# Side-chain swaps at the interface of an antibody Fv and YhbY

The starting design is an antibody Fv modelled against YhbY, a bacterial RNA-binding protein involved in ribosome assembly. Its heavy chain (HC) lies mainly over the target's loops, and its light chain (LC) along a helix.

Target sequence: MRLTGKQLRHLRALGHHLDPVVQLGKHGITDAVVAATNEAITVHELVKVKRSADCPTSKQDMAAELARALDAEVVQILGHTALLYRRHPDKPVIELPR

Starting design: VH: EVQLVESGGGLVQPKGSLKLSCAASGFDFGWLSMNWVRQAPGKGLEWVARIQSESNSYVTYYADSVKDRFTISRDDSQSMLYLQMNNLKTEDTAMYYCVRSVRLYWGQGTSVTVSS VL: DIQMTQSPASLSASVGETVTITCRASGNLYNRLAWFQQKQGKSPQLLVYNAKYLADGVPSRFSGSGSGTQYSLKINSLQPEDFGSYYCQHKGIKQWTFGGGTKLEIK

The predicted pose of the binder on its target:
Amino acid sequence: MRLTGKQLRHLRALGHHLDPVVQLGKHGITDAVVAATNEAITVHELVKVKRSADCPTSKQDMAAELARALDAEVVQILGHTALLYRRHPDKPVIELPR
Amino acid sequence: EVQLVESGGGLVQPKGSLKLSCAASGFDFGWLSMNWVRQAPGKGLEWVARIQSESNSYVTYYADSVKDRFTISRDDSQSMLYLQMNNLKTEDTAMYYCVRSVRLYWGQGTSVTVSS
Amino acid sequence: DIQMTQSPASLSASVGETVTITCRASGNLYNRLAWFQQKQGKSPQLLVYNAKYLADGVPSRFSGSGSGTQYSLKINSLQPEDFGSYYCQHKGIKQWTFGGGTKLEIK
Repeated sequence: MRLTGKQLRHLRALGHHLDPVVQLGKHGITDAVVAATNEAITVHELVKVKRSADCPTSKQDMAAELARALDAEVVQILGHTALLYRRHPDKPVIELPR
Repeated sequence: EVQLVESGGGLVQPKGSLKLSCAASGFDFGWLSMNWVRQAPGKGLEWVARIQSESNSYVTYYADSVKDRFTISRDDSQSMLYLQMNNLKTEDTAMYYCVRSVRLYWGQGTSVTVSS
Repeated sequence: DIQMTQSPASLSASVGETVTITCRASGNLYNRLAWFQQKQGKSPQLLVYNAKYLADGVPSRFSGSGSGTQYSLKINSLQPEDFGSYYCQHKGIKQWTFGGGTKLEIK
């Protein structure tokens, strides 16, 4: 609801070539993972995260839980990666199309 | 300009009920999780409850001290946050603040006094 | 649950002095800590987020530092408008936790 289909496509295009900022391993979402992702998303608004093959939680559930912990939105889940977006509420860096 | 304006406070007897409101403006309210924080007279800050955005399925969290008595809710179409307070106790006497999770903007507060 | 101990509980200082307020936690906060100022009769205002970054409009005489379980707010060259109460806050995954507060009074 927050992001239109046009805005989602825009963010996915921006995120396509991003390198993951963190990798979730066998322990899934930890305080360290949340903190590292928070550092990156605070600066960049759009970040990519990746899960390893030994991560026990589904990519959908882990992406949703991480987004909830960071007050972010899941923009895309593709393979073992997810794009997360957290718009700066007052001074956004990424300009979204109308 | 970001504004959060709380209302609905007042004097209420123990075991009574009260519903607080917070009107939000100056930002896209529906994108963000929102909180209630309280401060008893002359005391420190105590987090009360949080409600997530629609995209995070409106998940709620409560402090143990208010669980099962308080209900946080929101109306995104009206940009309103609510706190329904039931079975009130004298310990619930405080100034209640509406607080935005991201960039931690605070309202001015509404006063609740629970006294016989 | 993370427990937070803020010290000192109160502090008297003169204009022009430098003061430090400390927040200690029972576990690693990973810099997810904020500092707030509350003047008498007013709501809290954000000073520092993520342990060390100043919020917009906050004077550079304020600084945050620390990591792990110990964090500090330093106020250089106190001004008359700096007197009031200060709180640290941890943003947990589910819940927020506040320190007990520090009342900064003019000497």

Numbering runs sequentially along each chain. Binder residues carry HC or LC, and unprefixed residues belong to YhbY. CDR-H1 meets the target's N-terminus and Asp71, CDR-H2 surrounds Arg68, and CDR-H3 rests on the loop from His88 to Asp90. The LC follows the helix from Asp31 to Asn38 and also reaches Lys91. All structures and outcomes here come from computation, and no affinity has been measured.

## Around the carboxylates of Glu39 and Asp71

The first mutant changes LC tyrosine 53 to arginine in CDR-L2, where the ring only grazes Glu39. For binding to the target, the swap is predicted to be beneficial, and this becomes the working design. The arginine forms a salt bridge with Glu39, and LC Asn50 gains a hydrogen bond to Thr42. A long, positive side chain probably suits this acidic spot better than a neutral ring.

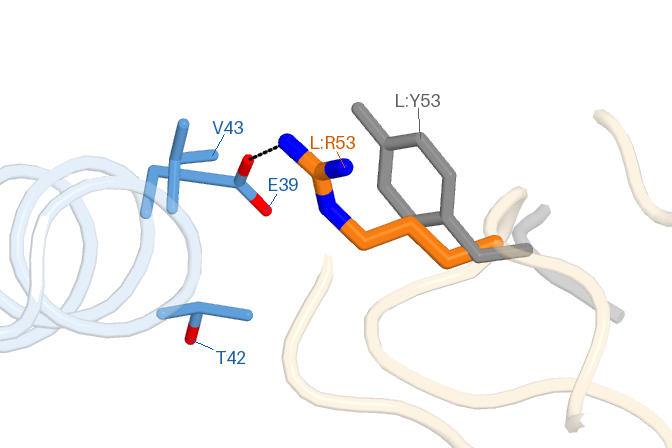
LC tyrosine 53 to arginine, with the old side chain gray, the new one orange, and target residues Glu39, Thr42 and Val43 blue. In every panel, a dashed line is a polar contact in that particular model; the description keeps to bonds found in a majority of the models.

Changing HC serine 101 to arginine replaces a CDR-H3 residue in marginal contact with Asp71. This mutant shows far poorer predicted binding than the working design. The new arginine and HC Arg50 both form salt bridges with Asp71, but HC Asn56 and HC Val59 lose their packing against Arg68, as does HC Val102 against Asp71. The added bulk seems to cost more than the charge pairing returns.

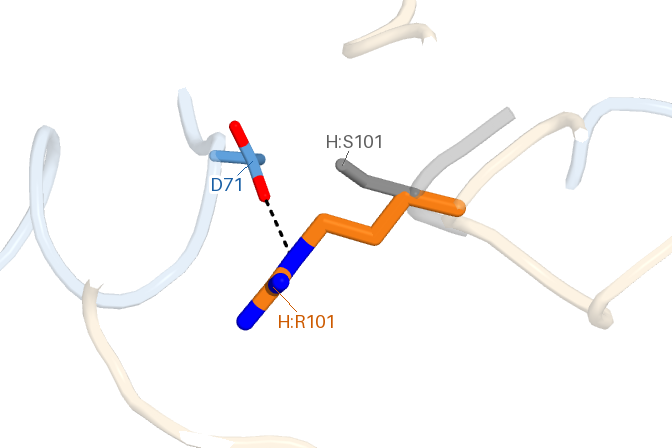
HC serine 101 to arginine, beside target Asp71.

## The heavy chain at Arg68 and the N-terminus

In CDR-H2, HC glutamine 52 to phenylalanine replaces an amide that hydrogen-bonds to the Arg68 backbone. Computed affinity turns out essentially unchanged, and the swap is not adopted. The ring lies against Arg68, HC Phe27 meets Pro89, and salt bridges join HC Asp28 to Arg87 and HC Arg50 to Asp71. These gains may be offset by losing the glutamine's bond and one from HC Asn56 to the Ala67 backbone.

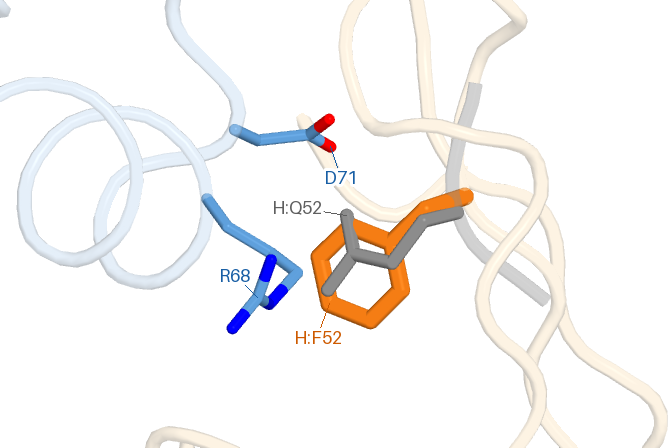
HC glutamine 52 to phenylalanine, with target Arg68 and Asp71.

The next mutant pairs HC leucine 32 to phenylalanine with HC asparagine 56 to valine. The leucine, in CDR-H1, rests on Pro89, while the asparagine, in CDR-H2, touches Arg68 and hydrogen-bonds to the backbone of Ala67 and Ala72. Predicted affinity stands far below that of the working design. The phenylalanine reaches Arg87 as well as Pro89, and the valine contacts Ala67 and Arg68 without hydrogen bonds. Losing those bonds is a plausible cause, although neither swap is tested alone.

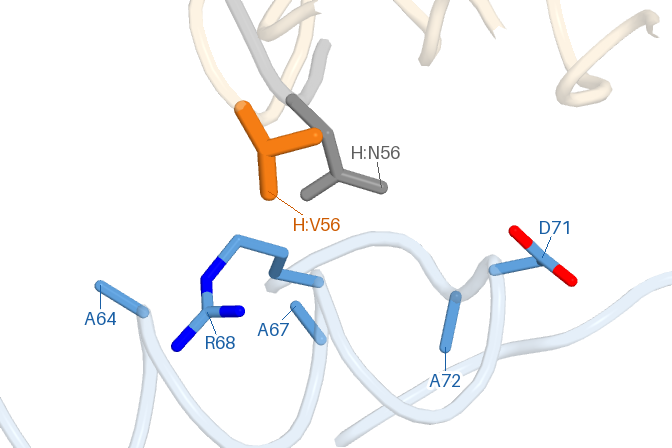
HC asparagine 56 to valine, among target Ala67, Arg68 and Ala72.

HC asparagine 56 to isoleucine replaces the same amide, this time alongside LC arginine 32 to leucine, at a CDR-L1 position touching Ala35. Introducing the pair sharply lowers modelled affinity. The isoleucine lies against Asp71 and the leucine against Asn38, while LC Ile93 leaves Val34. New contacts appear at Met1 and Arg2, but they apparently fail to make up for the losses, which again include the asparagine's backbone bonds.

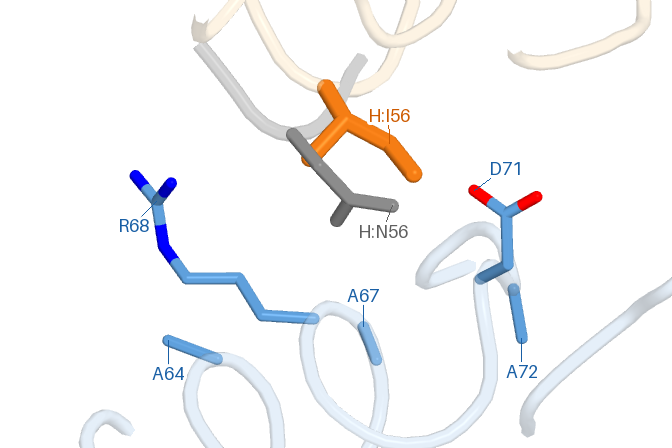
HC asparagine 56 to isoleucine, near target Ala67, Arg68, Asp71 and Ala72.

A triple mutant combines HC tryptophan 31 to tyrosine, HC glutamine 52 to asparagine and LC arginine 32 to leucine. In the working design, the CDR-H1 tryptophan touches Leu3 and Tyr85, the glutamine bonds to the Arg68 backbone, and the arginine meets Ala35. The prediction: a worse binder. The tyrosine covers Met1 to Leu3 and hydrogen-bonds to their backbone, and the leucine contacts Ala35 and Asn38, but the shorter asparagine scarcely reaches Arg68. Either that gap or the missing LC arginine could be responsible.

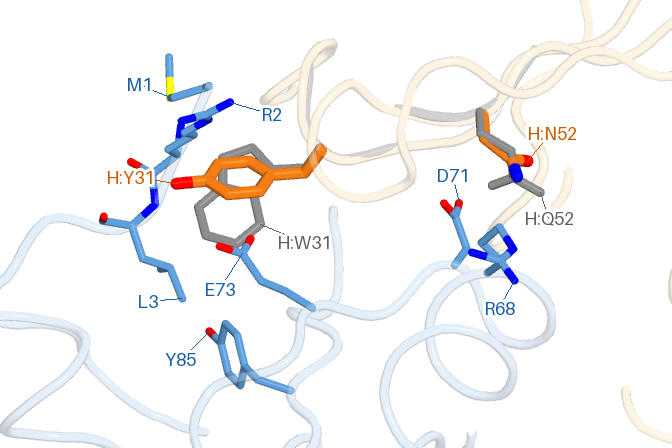
HC tryptophan 31 to tyrosine and HC glutamine 52 to asparagine, with target Met1, Arg2, Leu3, Arg68 and Tyr85.

## The light chain along the helix

LC asparagine 50 to histidine alters a CDR-L2 residue that hydrogen-bonds to Asn38 and Thr42. The swap is expected to harm binding. Histidine keeps the bond to Asn38 and presses against Glu39 and Thr42, but no longer bonds to the threonine. The smaller amide probably fits the geometry of these polar partners better.

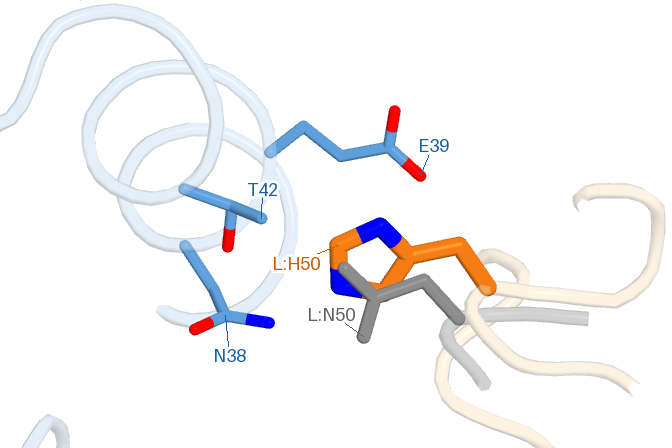
LC asparagine 50 to histidine, facing target Asn38, Glu39 and Thr42.

HC leucine 32 to glycine comes with LC tyrosine 30 to asparagine. The leucine touches Pro89, and the CDR-L1 tyrosine spans Asp31, Ala32 and Ala35. This mutant shows poorer computed binding. The asparagine retains only Ala35, the glycine leaves Pro89, and HC Arg100 loses both Pro89 and Asp90, although HC Arg103 takes up the latter. Reduced packing at either site may explain the decline.

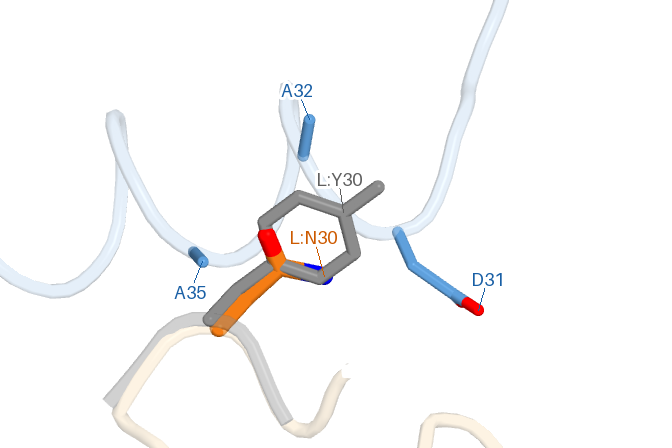
LC tyrosine 30 to asparagine, over target Asp31, Ala32 and Ala35.

In the framework, LC tyrosine 49 to glycine replaces a ring that merely brushes Thr42. Predicted affinity turns out lower. The glycine makes no lasting contact, LC Asn50 loses its bond to Thr42, and LC Arg53 loses its salt bridge with Glu39. The tyrosine therefore seems to act as a support that positions its neighbours.

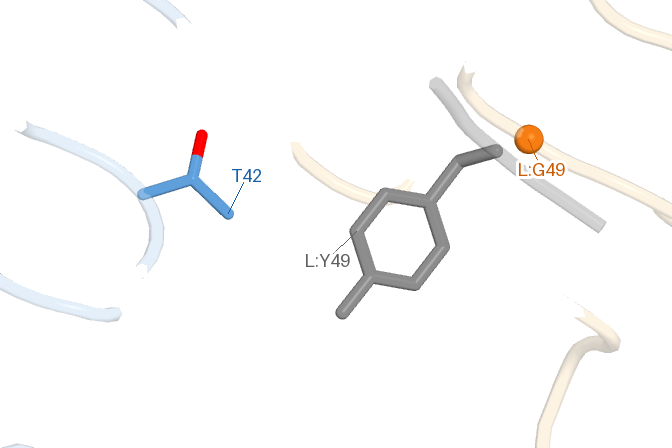
LC tyrosine 49 to glycine, near target Thr42.

## Across both chains, from Asp71 to the rim

The next swaps are HC serine 33 to arginine, HC serine 55 to asparagine and LC aspartate 56 to glycine. The serines, in CDR-H1 and CDR-H2, hydrogen-bond to Asp71 and Glu73 respectively, and the CDR-L2 aspartate pairs with Lys91. Modelled affinity stands far below that of the working design. The Fv cannot be placed reliably on the target, so no contacts explain the result, and crowding near Asp71 is only a conjecture.

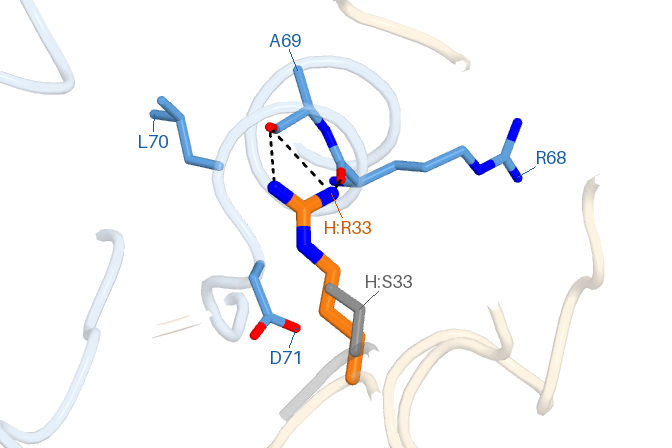
HC serine 33 to arginine, with target Arg68, Ala69, Leu70 and Asp71.

HC serine 55 to asparagine recurs with HC serine 101 to tyrosine and LC tyrosine 30 to histidine. The original residues respectively bond to Glu73, graze Asp71, and cover Asp31, Ala32 and Ala35. Introducing these swaps greatly lowers predicted affinity. The binding arrangement is again uncertain. Excess bulk at HC position 101 would agree with the earlier arginine mutant, but the other swaps may contribute.

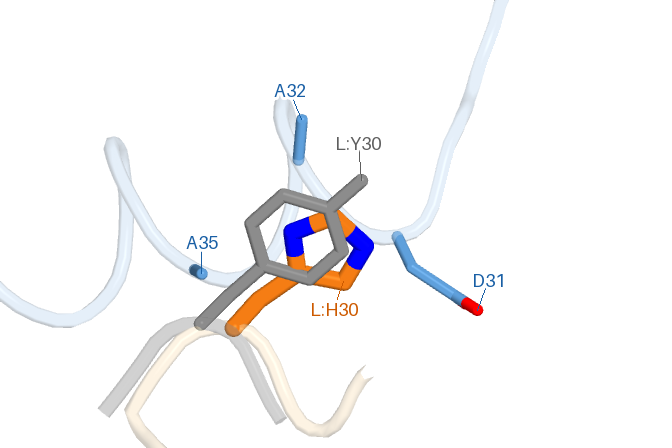
LC tyrosine 30 to histidine, beside target Asp31, Ala32 and Ala35.

Another mutant joins HC tryptophan 31 to phenylalanine, HC glutamine 52 to phenylalanine and LC lysine 52 to tyrosine. The tryptophan rests on Leu3 and Tyr85, the glutamine bonds to the Arg68 backbone, and the CDR-L2 lysine has no stable partner on the target. The computed outcome: a better binder, which becomes the working design.

HC Phe31 nestles against Met1, Arg2, Leu3 and Glu73, HC Phe52 lies on Arg68, and LC Tyr52 both touches and hydrogen-bonds to Glu39. Salt bridges link HC Asp28 to Arg87, HC Arg50 to Asp71 and HC Glu54 to Arg2. Since HC Phe52 alone makes little difference, the gain probably involves one or both of the other rings.

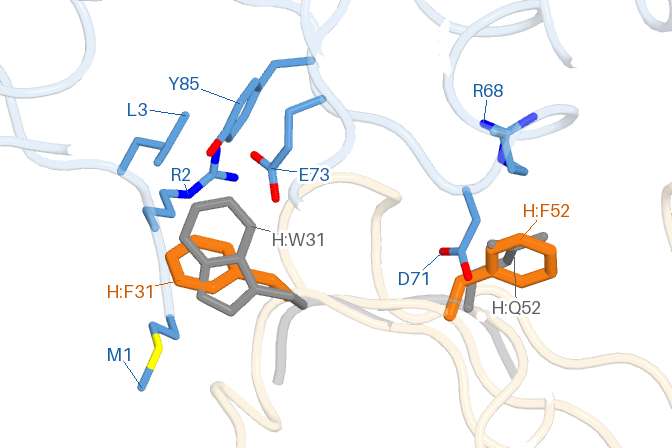
HC tryptophan 31 and HC glutamine 52, each to phenylalanine, with target Met1, Arg2, Leu3, Arg68 and Glu73.

HC valine 59 to tryptophan and LC isoleucine 93 to tyrosine change a CDR-H2 contact with Arg68 and a CDR-L3 contact with Val34 and Ala69. For binding, the pair is predicted to be harmful relative to the new working design. Both rings keep those partners and the tyrosine adds Asp31, but HC Glu54 loses its salt bridge with Arg2. Larger side chains may shift the fit, though the contacts offer no clear explanation.

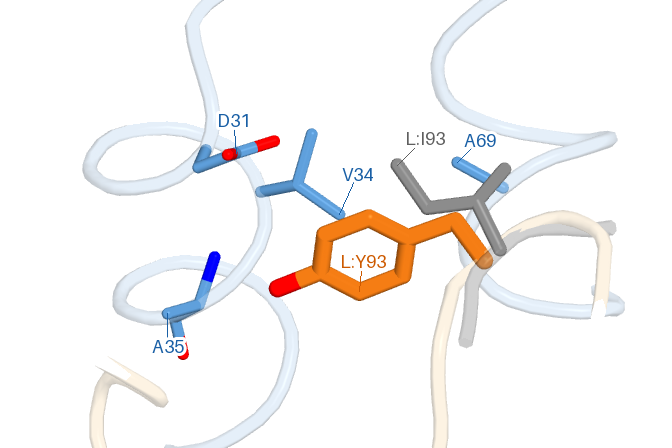
LC isoleucine 93 to tyrosine, among target Asp31, Val34, Ala35 and Ala69.

## The loop from His88 to Lys91

HC tyrosine 58 to lysine accompanies LC aspartate 56 to lysine. The CDR-H2 tyrosine has no persistent target contact, whereas the aspartate forms a salt bridge with Lys91. The mutant shows far poorer predicted binding. No dependable model of the complex emerges, but repulsion from Lys91 is plausible, and losing the salt bridge would also fit the earlier mutant with glycine here.

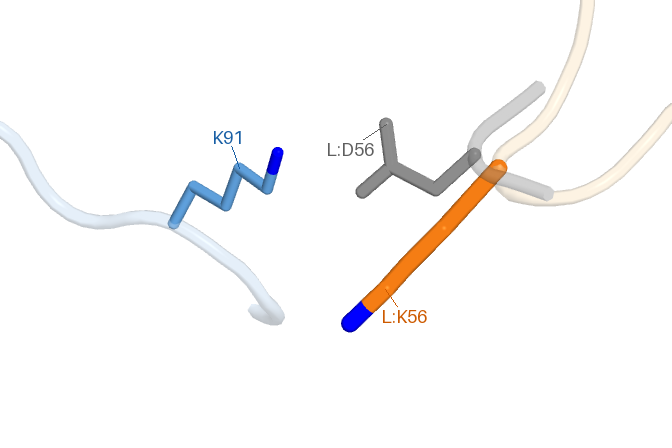
LC aspartate 56 to lysine, opposite target Lys91.

HC leucine 32 to lysine is combined with HC arginine 103 to lysine. Both original residues touch Pro89, and the CDR-H3 arginine also contacts and hydrogen-bonds to His88. Computed affinity turns out much lower. The placement is too uncertain for contacts to be read. A charge may sit poorly where the leucine meets the proline, but the two effects cannot be separated.

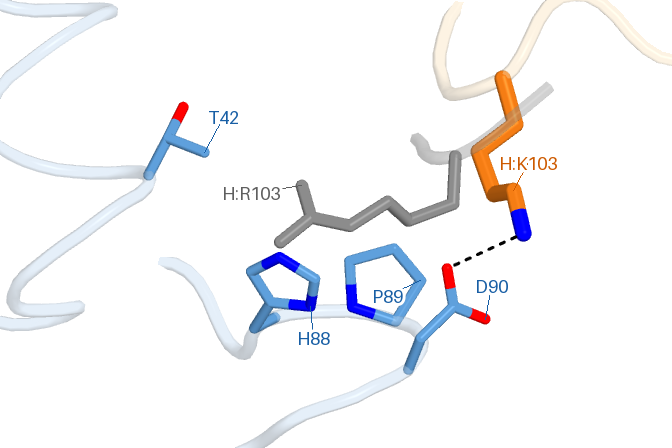
HC arginine 103 to lysine, with target Thr42, His88, Pro89 and Asp90.

Within CDR-H3, HC serine 101 to glycine and HC arginine 103 to glutamine replace the residues that skirt Asp71 and hold His88 and Pro89. Predicted affinity stands above that of the working design, and both swaps are kept. The glycine still hardly meets Asp71, and the glutamine stays against His88 and Pro89 without the hydrogen bond. HC Val102 exchanges Pro89 for Arg86, and HC Ser55 gains packing against Glu73. Smaller residues may let the loop settle more comfortably, although neither swap can be credited alone.

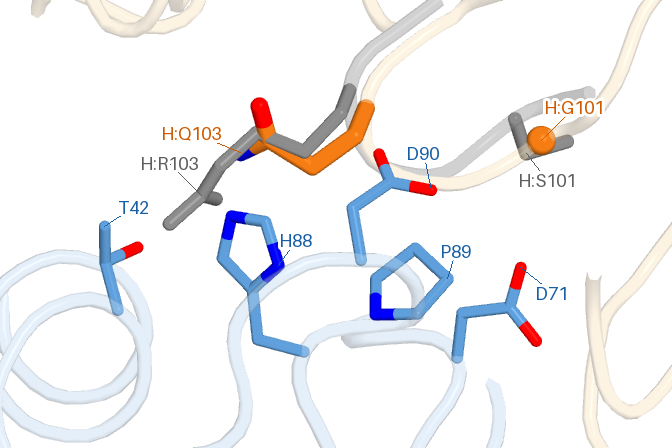
HC arginine 103 to glutamine and HC serine 101 to glycine, with target Asp71, His88, Pro89 and Asp90.

## The interface as a whole

This last mutant is the best overall, with a confidently modelled interface and far better predicted binding than the starting design. It carries HC Phe31, HC Phe52, HC Gly101, HC Gln103, LC Tyr52 and LC Arg53.

Final design: VH: EVQLVESGGGLVQPKGSLKLSCAASGFDFGFLSMNWVRQAPGKGLEWVARIFSESNSYVTYYADSVKDRFTISRDDSQSMLYLQMNNLKTEDTAMYYCVRGVQLYWGQGTSVTVSS VL: DIQMTQSPASLSASVGETVTITCRASGNLYNRLAWFQQKQGKSPQLLVYNAYRLADGVPSRFSGSGSGTQYSLKINSLQPEDFGSYYCQHKGIKQWTFGGGTKLEIK

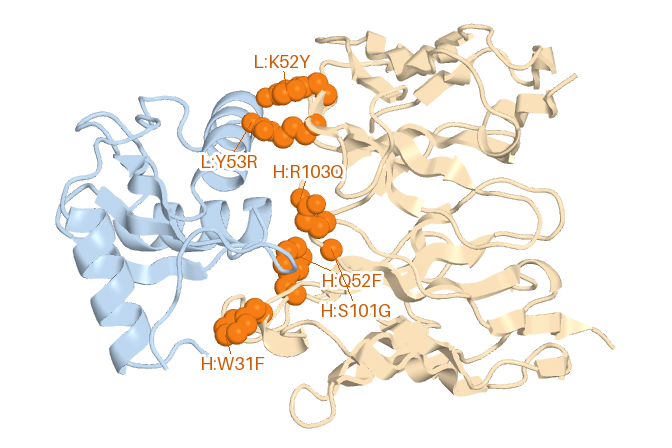
The final complex, with the target pale blue, the binder pale orange, and side chains that differ from the start as orange spheres.

Along the helix, the predictions favor a positive LC Arg53 facing Glu39, the only gain traced to a single swap. They also favor the amide of LC Asn50 at Asn38 and Thr42, supported by the ring of LC Tyr49. Combined swaps suggest, less directly, aromatic residues at LC positions 30 and 52 and an acidic LC Asp56 opposite Lys91.

On the heavy chain, the favored design places HC Phe31 at the target's N-terminus, HC Ser33 and HC Arg50 at Asp71, the hydrogen-bonding HC Asn56 at the Ala72 backbone, and HC Leu32 and HC Gln103 against Pro89. The predictions argue against bulk at HC position 101, hydrophobic replacements for HC Asn56, and enlarging HC Val59 and LC Ile93 together. Added salt bridges and larger rings appear most useful where the surrounding packing survives.